Researcher: The binder covers a patch of short helices and loops on an XRE family transcriptional regulator, where aromatic side chains lie among polar and acidic ones. The target sequence is MTDPDDRFGMPDSAFKSARESHGLNSPVFRAGMYVPSRHEVATLSAAKLLPIVVDWMWESPSELIPNNDQISQLRAILLSRPDAAAPEVRELIVACEDYLKV

The starting minibinder is SEEEKERIERRIREIRRQKKVLKNFINLQKIIIAEERRARRRRGLPPLSSLSASEIMLARLRRMYDDLVEQLREAKRELARLQ

A model of the two together, with the target as the first chain:
Amino acid sequence: MTDPDDRFGMPDSAFKSARESHGLNSPVFRAGMYVPSRHEVATLSAAKLLPIVVDWMWESPSELIPNNDQISQLRAILLSRPDAAAPEVRELIVACEDYLKV
Amino acid sequence: SEEEKERIERRIREIRRQKKVLKNFINLQKIIIAEERRARRRRGLPPLSSLSASEIMLARLRRMYDDLVEQLREAKRELARLQ
């Protein structure tokens, strides 16, 4: 069973390196310093989850970039949600698919 | 103006495209560095005292990526002012 508090395997050293390079309150990177947990992806409302995922995808510093395996796992969790058919959750699924496309 | 809005939207799409390309190169360099380190350990050699070519390239790619994050934020702020 995968740890619900796991942040898609992002190592603590990546968070430490990002903070050392950019600080905690960088106006450029602050929104992208947060990586959601597996539990959050499974349970948060789509309204709360959408900015978190989009900011991780597009505002993260290079130390915290989601790789394709991480986004694929995130997409799989979204597809498994009871509300996967809801338009707001489908928006998140499409965002993952767009991110994975070359 | 509507022309300015469309230009900024095109710029945002292009920055995102470039970020995805750089992400792939960054991940490739990480794999190469990991393989180089494993090969040295198998040979019993100590860690290198200076950066390898792959490590220098990774640092360069990371700087380019972070610059694109800044550009994306600025483009998004510009777009918000027009709406």
């Amino acid at each position: 069973m995968t740890d619900p508090d796991d942040r898609f395997g992002m190592p603590d050293s990546a968070f430490k390196s990002a903070r050392e390079s950019h600080g905690l309150n960088s106006p450029v990177f602050r929104a992208g310093m947060y990586v959601p947990s597996r539990h959050e992806v499974a349970t948060l409302s789509a309204a709360k989850l959408l900015p978190i995922v989009v900011d991780w995808m597009w505002e993260s510093p290079s130390e915290l970039i989601p790789n394709n395996d991480q986004i694929s796992q995130l997409r799989a969790i979204l597809l498994s949600r009871p509300d996967a058919a809801a338009p707001e959750v489908r928006e998140l699924i499409v965002a993952c698919e767009d991110y994975l496309k070359v | 103006s509507e022309e300015e809005k469309e230009r900024i939207e095109r710029r945002i799409r292009e920055i995102r495209r470039q970020k995805k390309v750089l992400k792939n190169f960054i991940n490739l360099q990480k794999i190469i560095i990991a393989e180089e380190r494993r090969a040295r350990r198998r040979r019993g050699l100590p860690p290198l005292s200076s950066l390898s070519a792959s490590e220098i390239m990774l640092a360069r790619l990371r700087r380019m990526y972070d610059d694109l994050v800044e550009q994306l934020r600025e483009a998004k702020r510009e777009l918000a002012r027009l709406q």

How do the two meet?

Modeller: The binder's first helix lies along target W58, I65, Y99 and their neighbours, while its second also reaches V28, F29, E59 and S62. The structures and every effect on binding described here come from computation, not from measurement.

Researcher: The first variant changes the binder in three places: R to K at position 16, R to K at position 62 and E to L at position 70. The old residues touch target W58, S62 and V28, respectively. What happens?

Modeller: Predicted affinity rises, and this becomes the current lead. Each new residue keeps the same partner. Leucine plausibly suits the nonpolar V28 better than glutamate does, but no single change can take the credit.

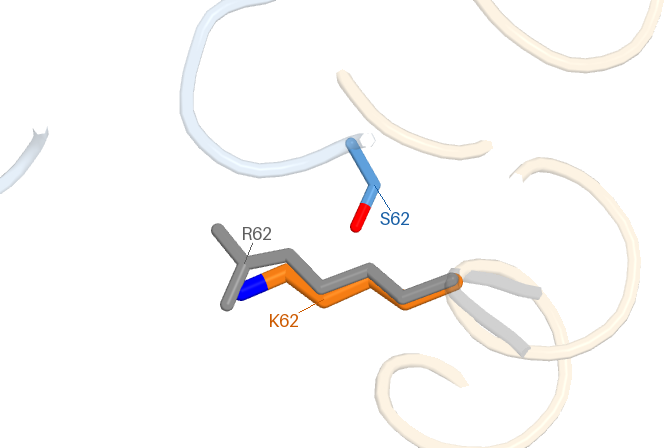
R to K at position 62 beside target S62, with the old side chain gray, the new one orange and target residues blue. The close-ups each come from a single predicted structure, whose polar contacts are dashed; the description keeps to bonds found in a majority of the models.

Researcher: What about K to M at position 19? The lysine rests against target W58 and hydrogen-bonds to its backbone.

Modeller: That is predicted to weaken binding, so the lysine stays. Methionine still touches W58, but its side chain cannot donate the hydrogen bond, a likely reason for the loss. Binder K20 also switches hydrogen-bond partners, and binder K23 loses its bond to target N68.

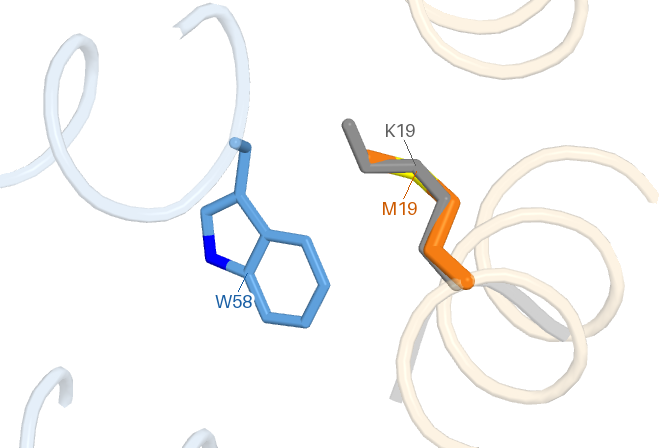
K to M at position 19, with target W58.

Researcher: And R to S at position 42, where the arginine makes no lasting contact with the target?

Modeller: The variant underperforms badly in silico and is dropped. It has no reliable docked arrangement, which the contacts don't explain. Serine favors helices less than arginine, so the binder's own fold might be affected.

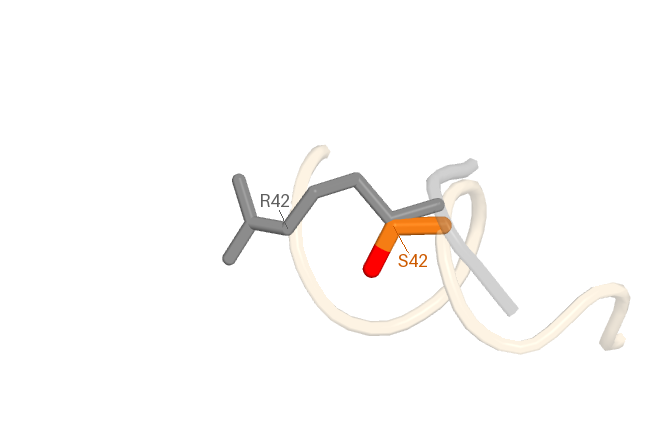
R to S at position 42, overlaid on the lead's pose, with no target residue close enough to draw.

Researcher: Take K to T at position 19, Y to W at position 65 and D to L at position 66. Besides the lysine's hold on target W58, the tyrosine touches target S62 and I65, and the aspartate touches target F29 and hydrogen-bonds to S62.

Modeller: The predicted effect is strongly negative, and the current lead stands. The binder's placement becomes uncertain. Removing hydrogen-bonding groups from both helices while enlarging a ring may be too disruptive, though the causes can't be separated.

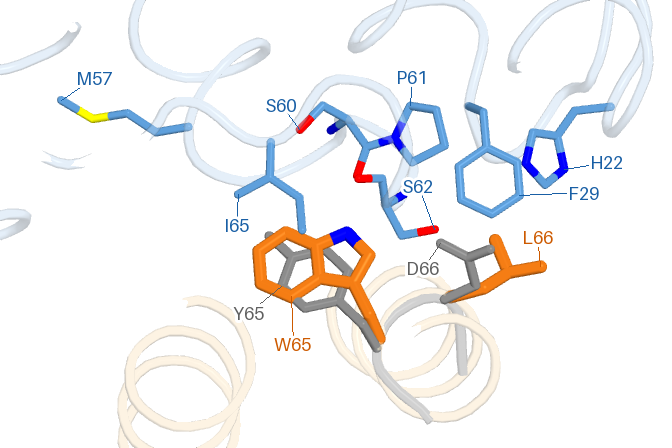
Y to W at position 65 and D to L at position 66, overlaid on the lead's pose near target F29, S62 and I65.

Researcher: How about K to H at position 20, K to D at position 62 and R to K at position 73? Binder K20 lies against target W58 and Y99 and bonds to the backbone of D98 and K101. Binder K62 touches target S62. Binder R73 touches target V28, bonds to the P27 backbone and forms a salt bridge with E59.

Modeller: Predicted affinity falls sharply, so none is kept. No convincing complex emerges. Histidine lacks lysine's reach, aspartate brings negative charge toward target E63, and lysine offers fewer hydrogen bonds than arginine. Any of these could contribute.

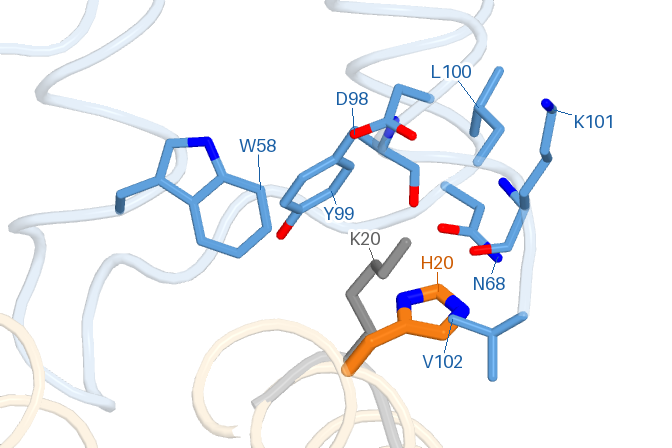
K to H at position 20, overlaid on the lead's pose near target W58, D98, Y99 and K101.

Researcher: What does N to F at position 27 do? The asparagine only grazes target N67.

Modeller: It is predicted to strengthen binding, and the variant becomes the current lead. The phenylalanine lies across target I65, P66 and N67. Its ring probably covers nonpolar loop surface that the smaller, polar asparagine leaves exposed.

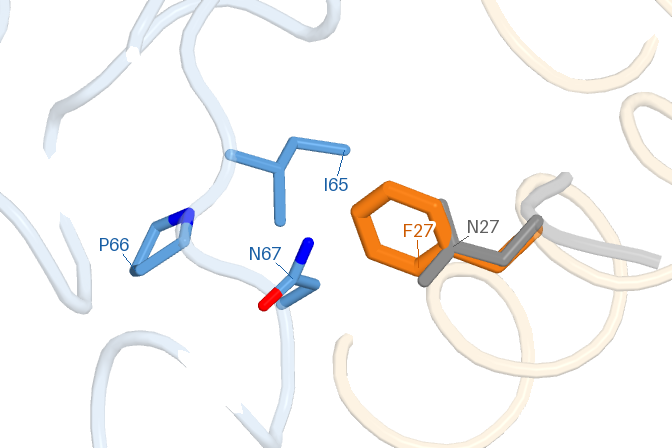
N to F at position 27, with target I65, P66 and N67.

Researcher: Consider K to L at position 16, K to F at position 23 and K to Q at position 62. The first lysine touches target W58, the second touches target I65 and Y99 and hydrogen-bonds to N68, and the third touches target S62.

Modeller: This combination is predicted to diminish binding greatly and is set aside. There is no dependable pose to inspect. Losing three positive charges against an acidic target could matter, as could crowding by the new ring.

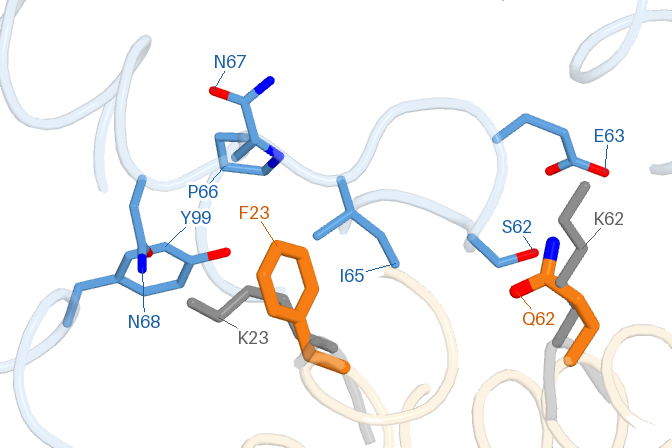
K to F at position 23 and K to Q at position 62, overlaid on the lead's pose near target S62, I65, N68 and Y99.

Researcher: Suppose we have F to N at position 27, I to L at position 56 and K to R at position 62. The phenylalanine covers target I65 through N67, the isoleucine has no regular target partner, and the lysine touches target S62.

Modeller: The variant falls far short of the current lead in silico and is discarded. Its docking is unresolved. Giving up the ring probably costs something, but the starting binder docks with both N27 and R62, so the contacts don't account for so large a loss.

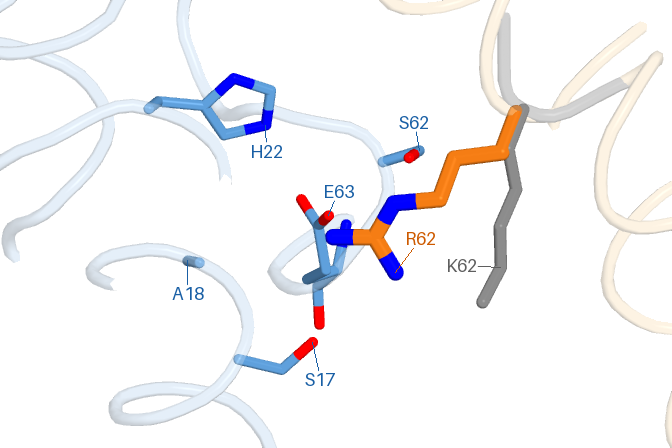
K to R at position 62, overlaid on the lead's pose near target H22, S62 and E63.

Researcher: What of F to H at position 27, Y to L at position 65 and D to H at position 66? The old residues meet target I65 through N67, S62 and I65, and F29 and S62, respectively.

Modeller: Predicted affinity drops steeply, leaving the current lead in place. No trustworthy binding mode appears. All three changes alter contacts with one target loop, which may not tolerate so much at once.

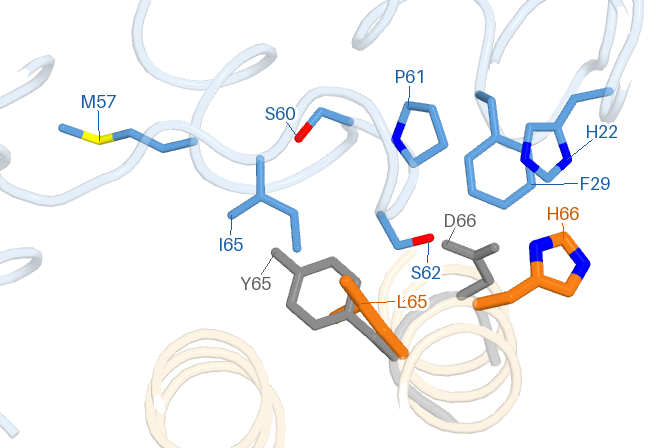
D to H at position 66 and Y to L at position 65, overlaid on the lead's pose near target F29, S62 and I65.

Researcher: And D to R at position 66 alone? The aspartate hydrogen-bonds to both the side chain and backbone of target S62, and sits near the similarly charged target E63.

Modeller: The predicted effect is large and negative, so the aspartate stays. The binder no longer settles into a clear position. Although arginine would remove the repulsion, a short hydrogen-bond acceptor at S62 seems to matter more. That also fits the variants carrying leucine or histidine here.

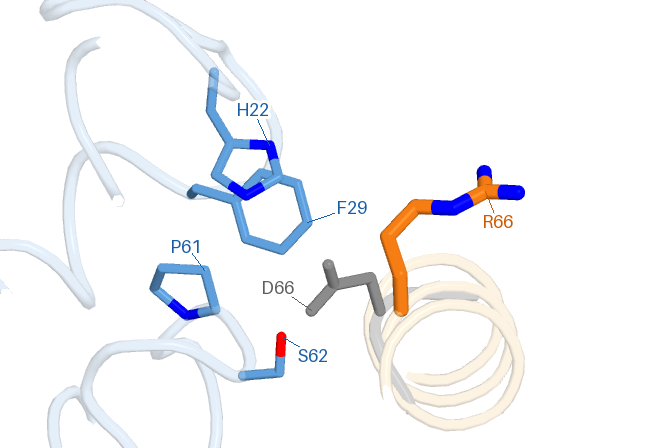
D to R at position 66, overlaid on the lead's pose near target H22, F29, P61 and S62.

Researcher: How does E to R at position 3 fare? The glutamate has no persistent target contact.

Modeller: Predicted affinity is essentially unchanged, and the change isn't adopted. Arginine finds no partner either, so charge at this tip of the binder seems unimportant.

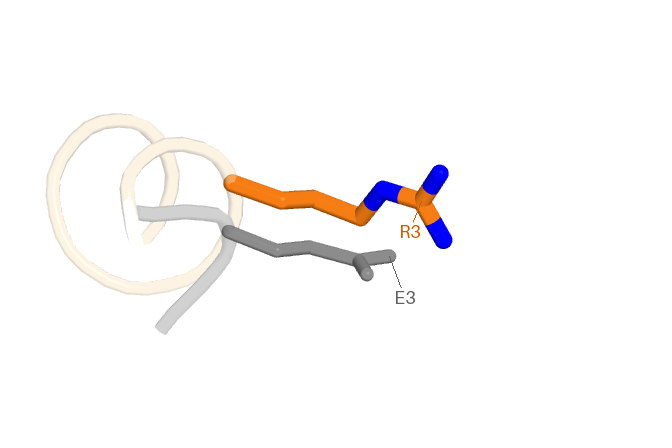
E to R at position 3, with no target residue in range.

Researcher: What about L to F at position 72, where the leucine leans on target W58?

Modeller: This variant outperforms the current lead in silico and replaces it. Phenylalanine touches both target W58 and E59, and binder R73 now packs against E59 as well. The larger ring likely fills the space beside the tryptophan more completely.

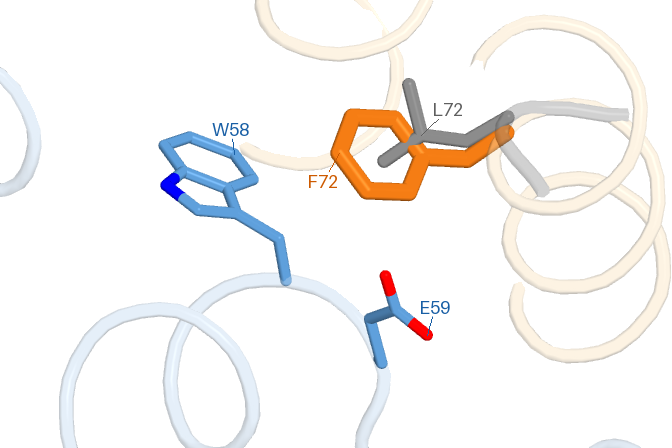
L to F at position 72, with target W58 and E59.

Researcher: Take K to M at position 19, V to T at position 21 and F to L at position 72. The lysine bonds to the backbone of target W58, the valine has no stable target contact, and the phenylalanine touches target W58 and E59.

Modeller: Binding is predicted to weaken severely, so nothing carries forward. The complex has no well-defined geometry. Methionine at 19 and leucine at 72 are each the poorer option in single comparisons, so their costs around W58 may add up. The threonine's part is unknown.

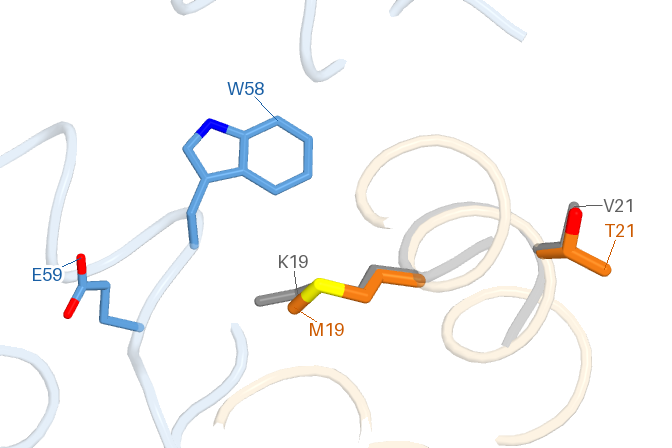
K to M at position 19 and V to T at position 21, overlaid on the lead's pose near target W58 and E59.

Researcher: And R to E at position 37? The arginine doesn't consistently touch the target.

Modeller: The predicted effect is neutral, and the current lead is retained. Glutamate also stays clear of the target, presumably why the reversal is tolerated.

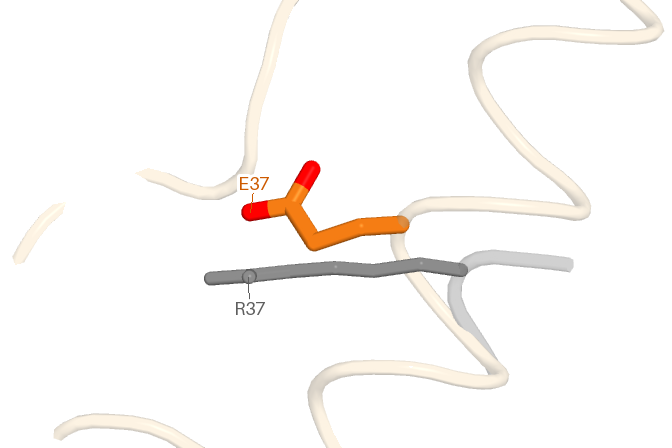
R to E at position 37, with no target residue nearby.

Researcher: What follows from A to P at position 53, where the alanine has no steady partner on the target?

Modeller: It performs about as well in silico, and isn't kept. Proline makes no contact either. It often disrupts helices, but may be accommodated here near the start of the second one.

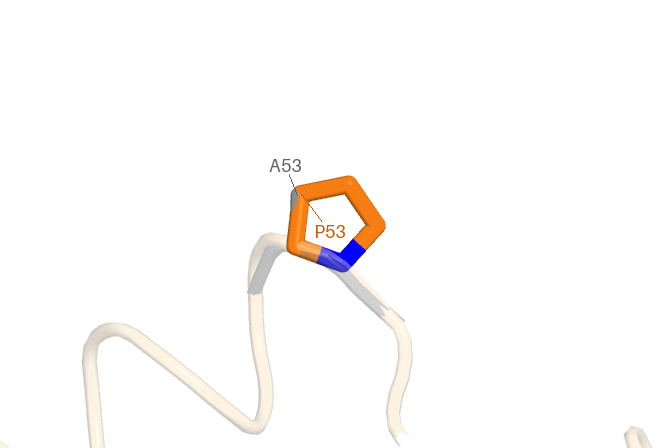
A to P at position 53, with no target residue close enough to show.

Researcher: How about E to R at position 35? This glutamate also lies off the interface.

Modeller: Predicted affinity falls, so the glutamate remains. Arginine gains no target contact, and the interface offers no explanation. More positive charge in an arginine-rich stretch might unsettle the binder's helix.

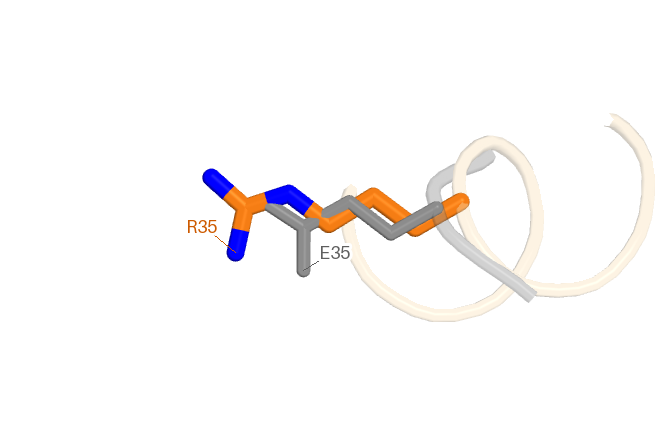
E to R at position 35, with no target residue in range.

Researcher: And K to A at position 23? The lysine lies against target I65 and Y99 and hydrogen-bonds to N68.

Modeller: Little difference in binding is predicted, and the current lead holds. Alanine keeps only the I65 contact. Binder K20 shifts from the backbone of target D98 and K101 to bond with N68 and the Y99 backbone, and touches V102, which may compensate.

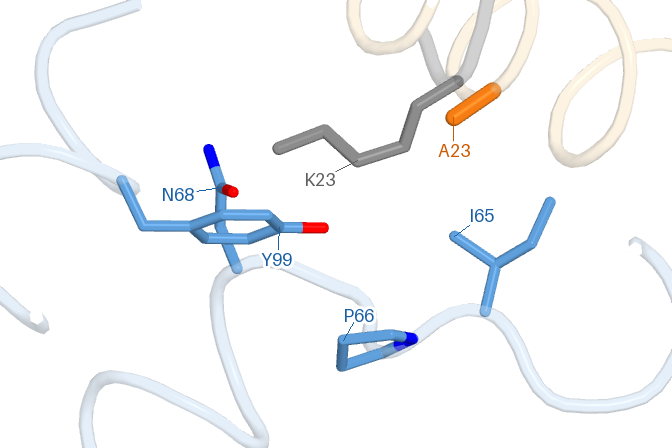
K to A at position 23, with target I65, P66, N68 and Y99.

Researcher: What about E to A at position 74, where the glutamate makes no sustained target contact?

Modeller: Predicted affinity stays about level, so the change is left out. Alanine doesn't engage the target either, and probably suits the helix well enough.

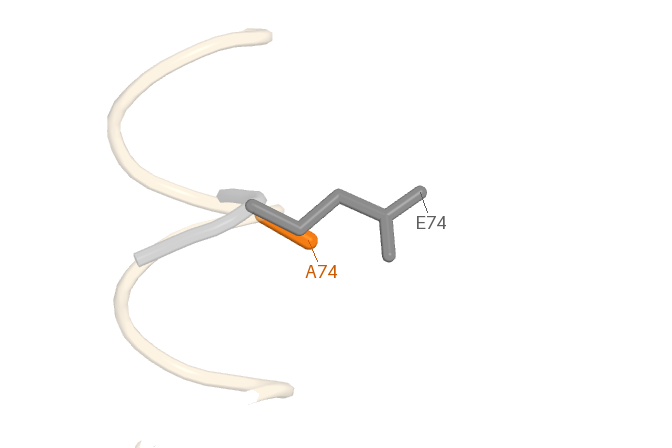
E to A at position 74, with no target residue nearby.

Researcher: Which design is best overall?

Modeller: The one carrying binder K16, F27, K62, L70 and F72. It far outperforms the start in silico, with a confidently predicted interface. Its sequence is SEEEKERIERRIREIKRQKKVLKNFIFLQKIIIAEERRARRRRGLPPLSSLSASEIMLARLKRMYDDLVLQFREAKRELARLQ

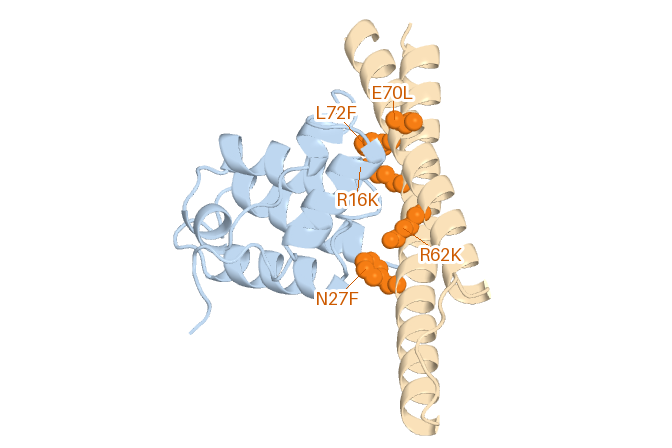
The final complex, with the target pale blue, the binder pale orange and side chains that differ from the start as orange spheres.

Researcher: So what does this target want from a binder?

Modeller: The predictions favor aromatic rings at binder position 27, over target I65 through N67, and at position 72, beside target W58 and E59. Leucine at 70 against target V28 and lysines at 16 and 62 are favored as a group.

They also favor keeping specific polar contacts: binder K19 to the target W58 backbone, and binder D66 to target S62, despite the acidic neighbour. Binder K20, Y65, V69, R73 and K76 complete the interface, the last two forming salt bridges with target E59, though none is tested alone. Binder K23 appears more dispensable.

The predictions argue against methionine at 19, arginine at 66, and replacing several hydrogen-bonding or positively charged contacts together. Away from the interface, binder positions 3, 37, 53 and 74 tolerate the changes tried, but arginine at 35 and especially serine at 42 are predicted to diminish binding.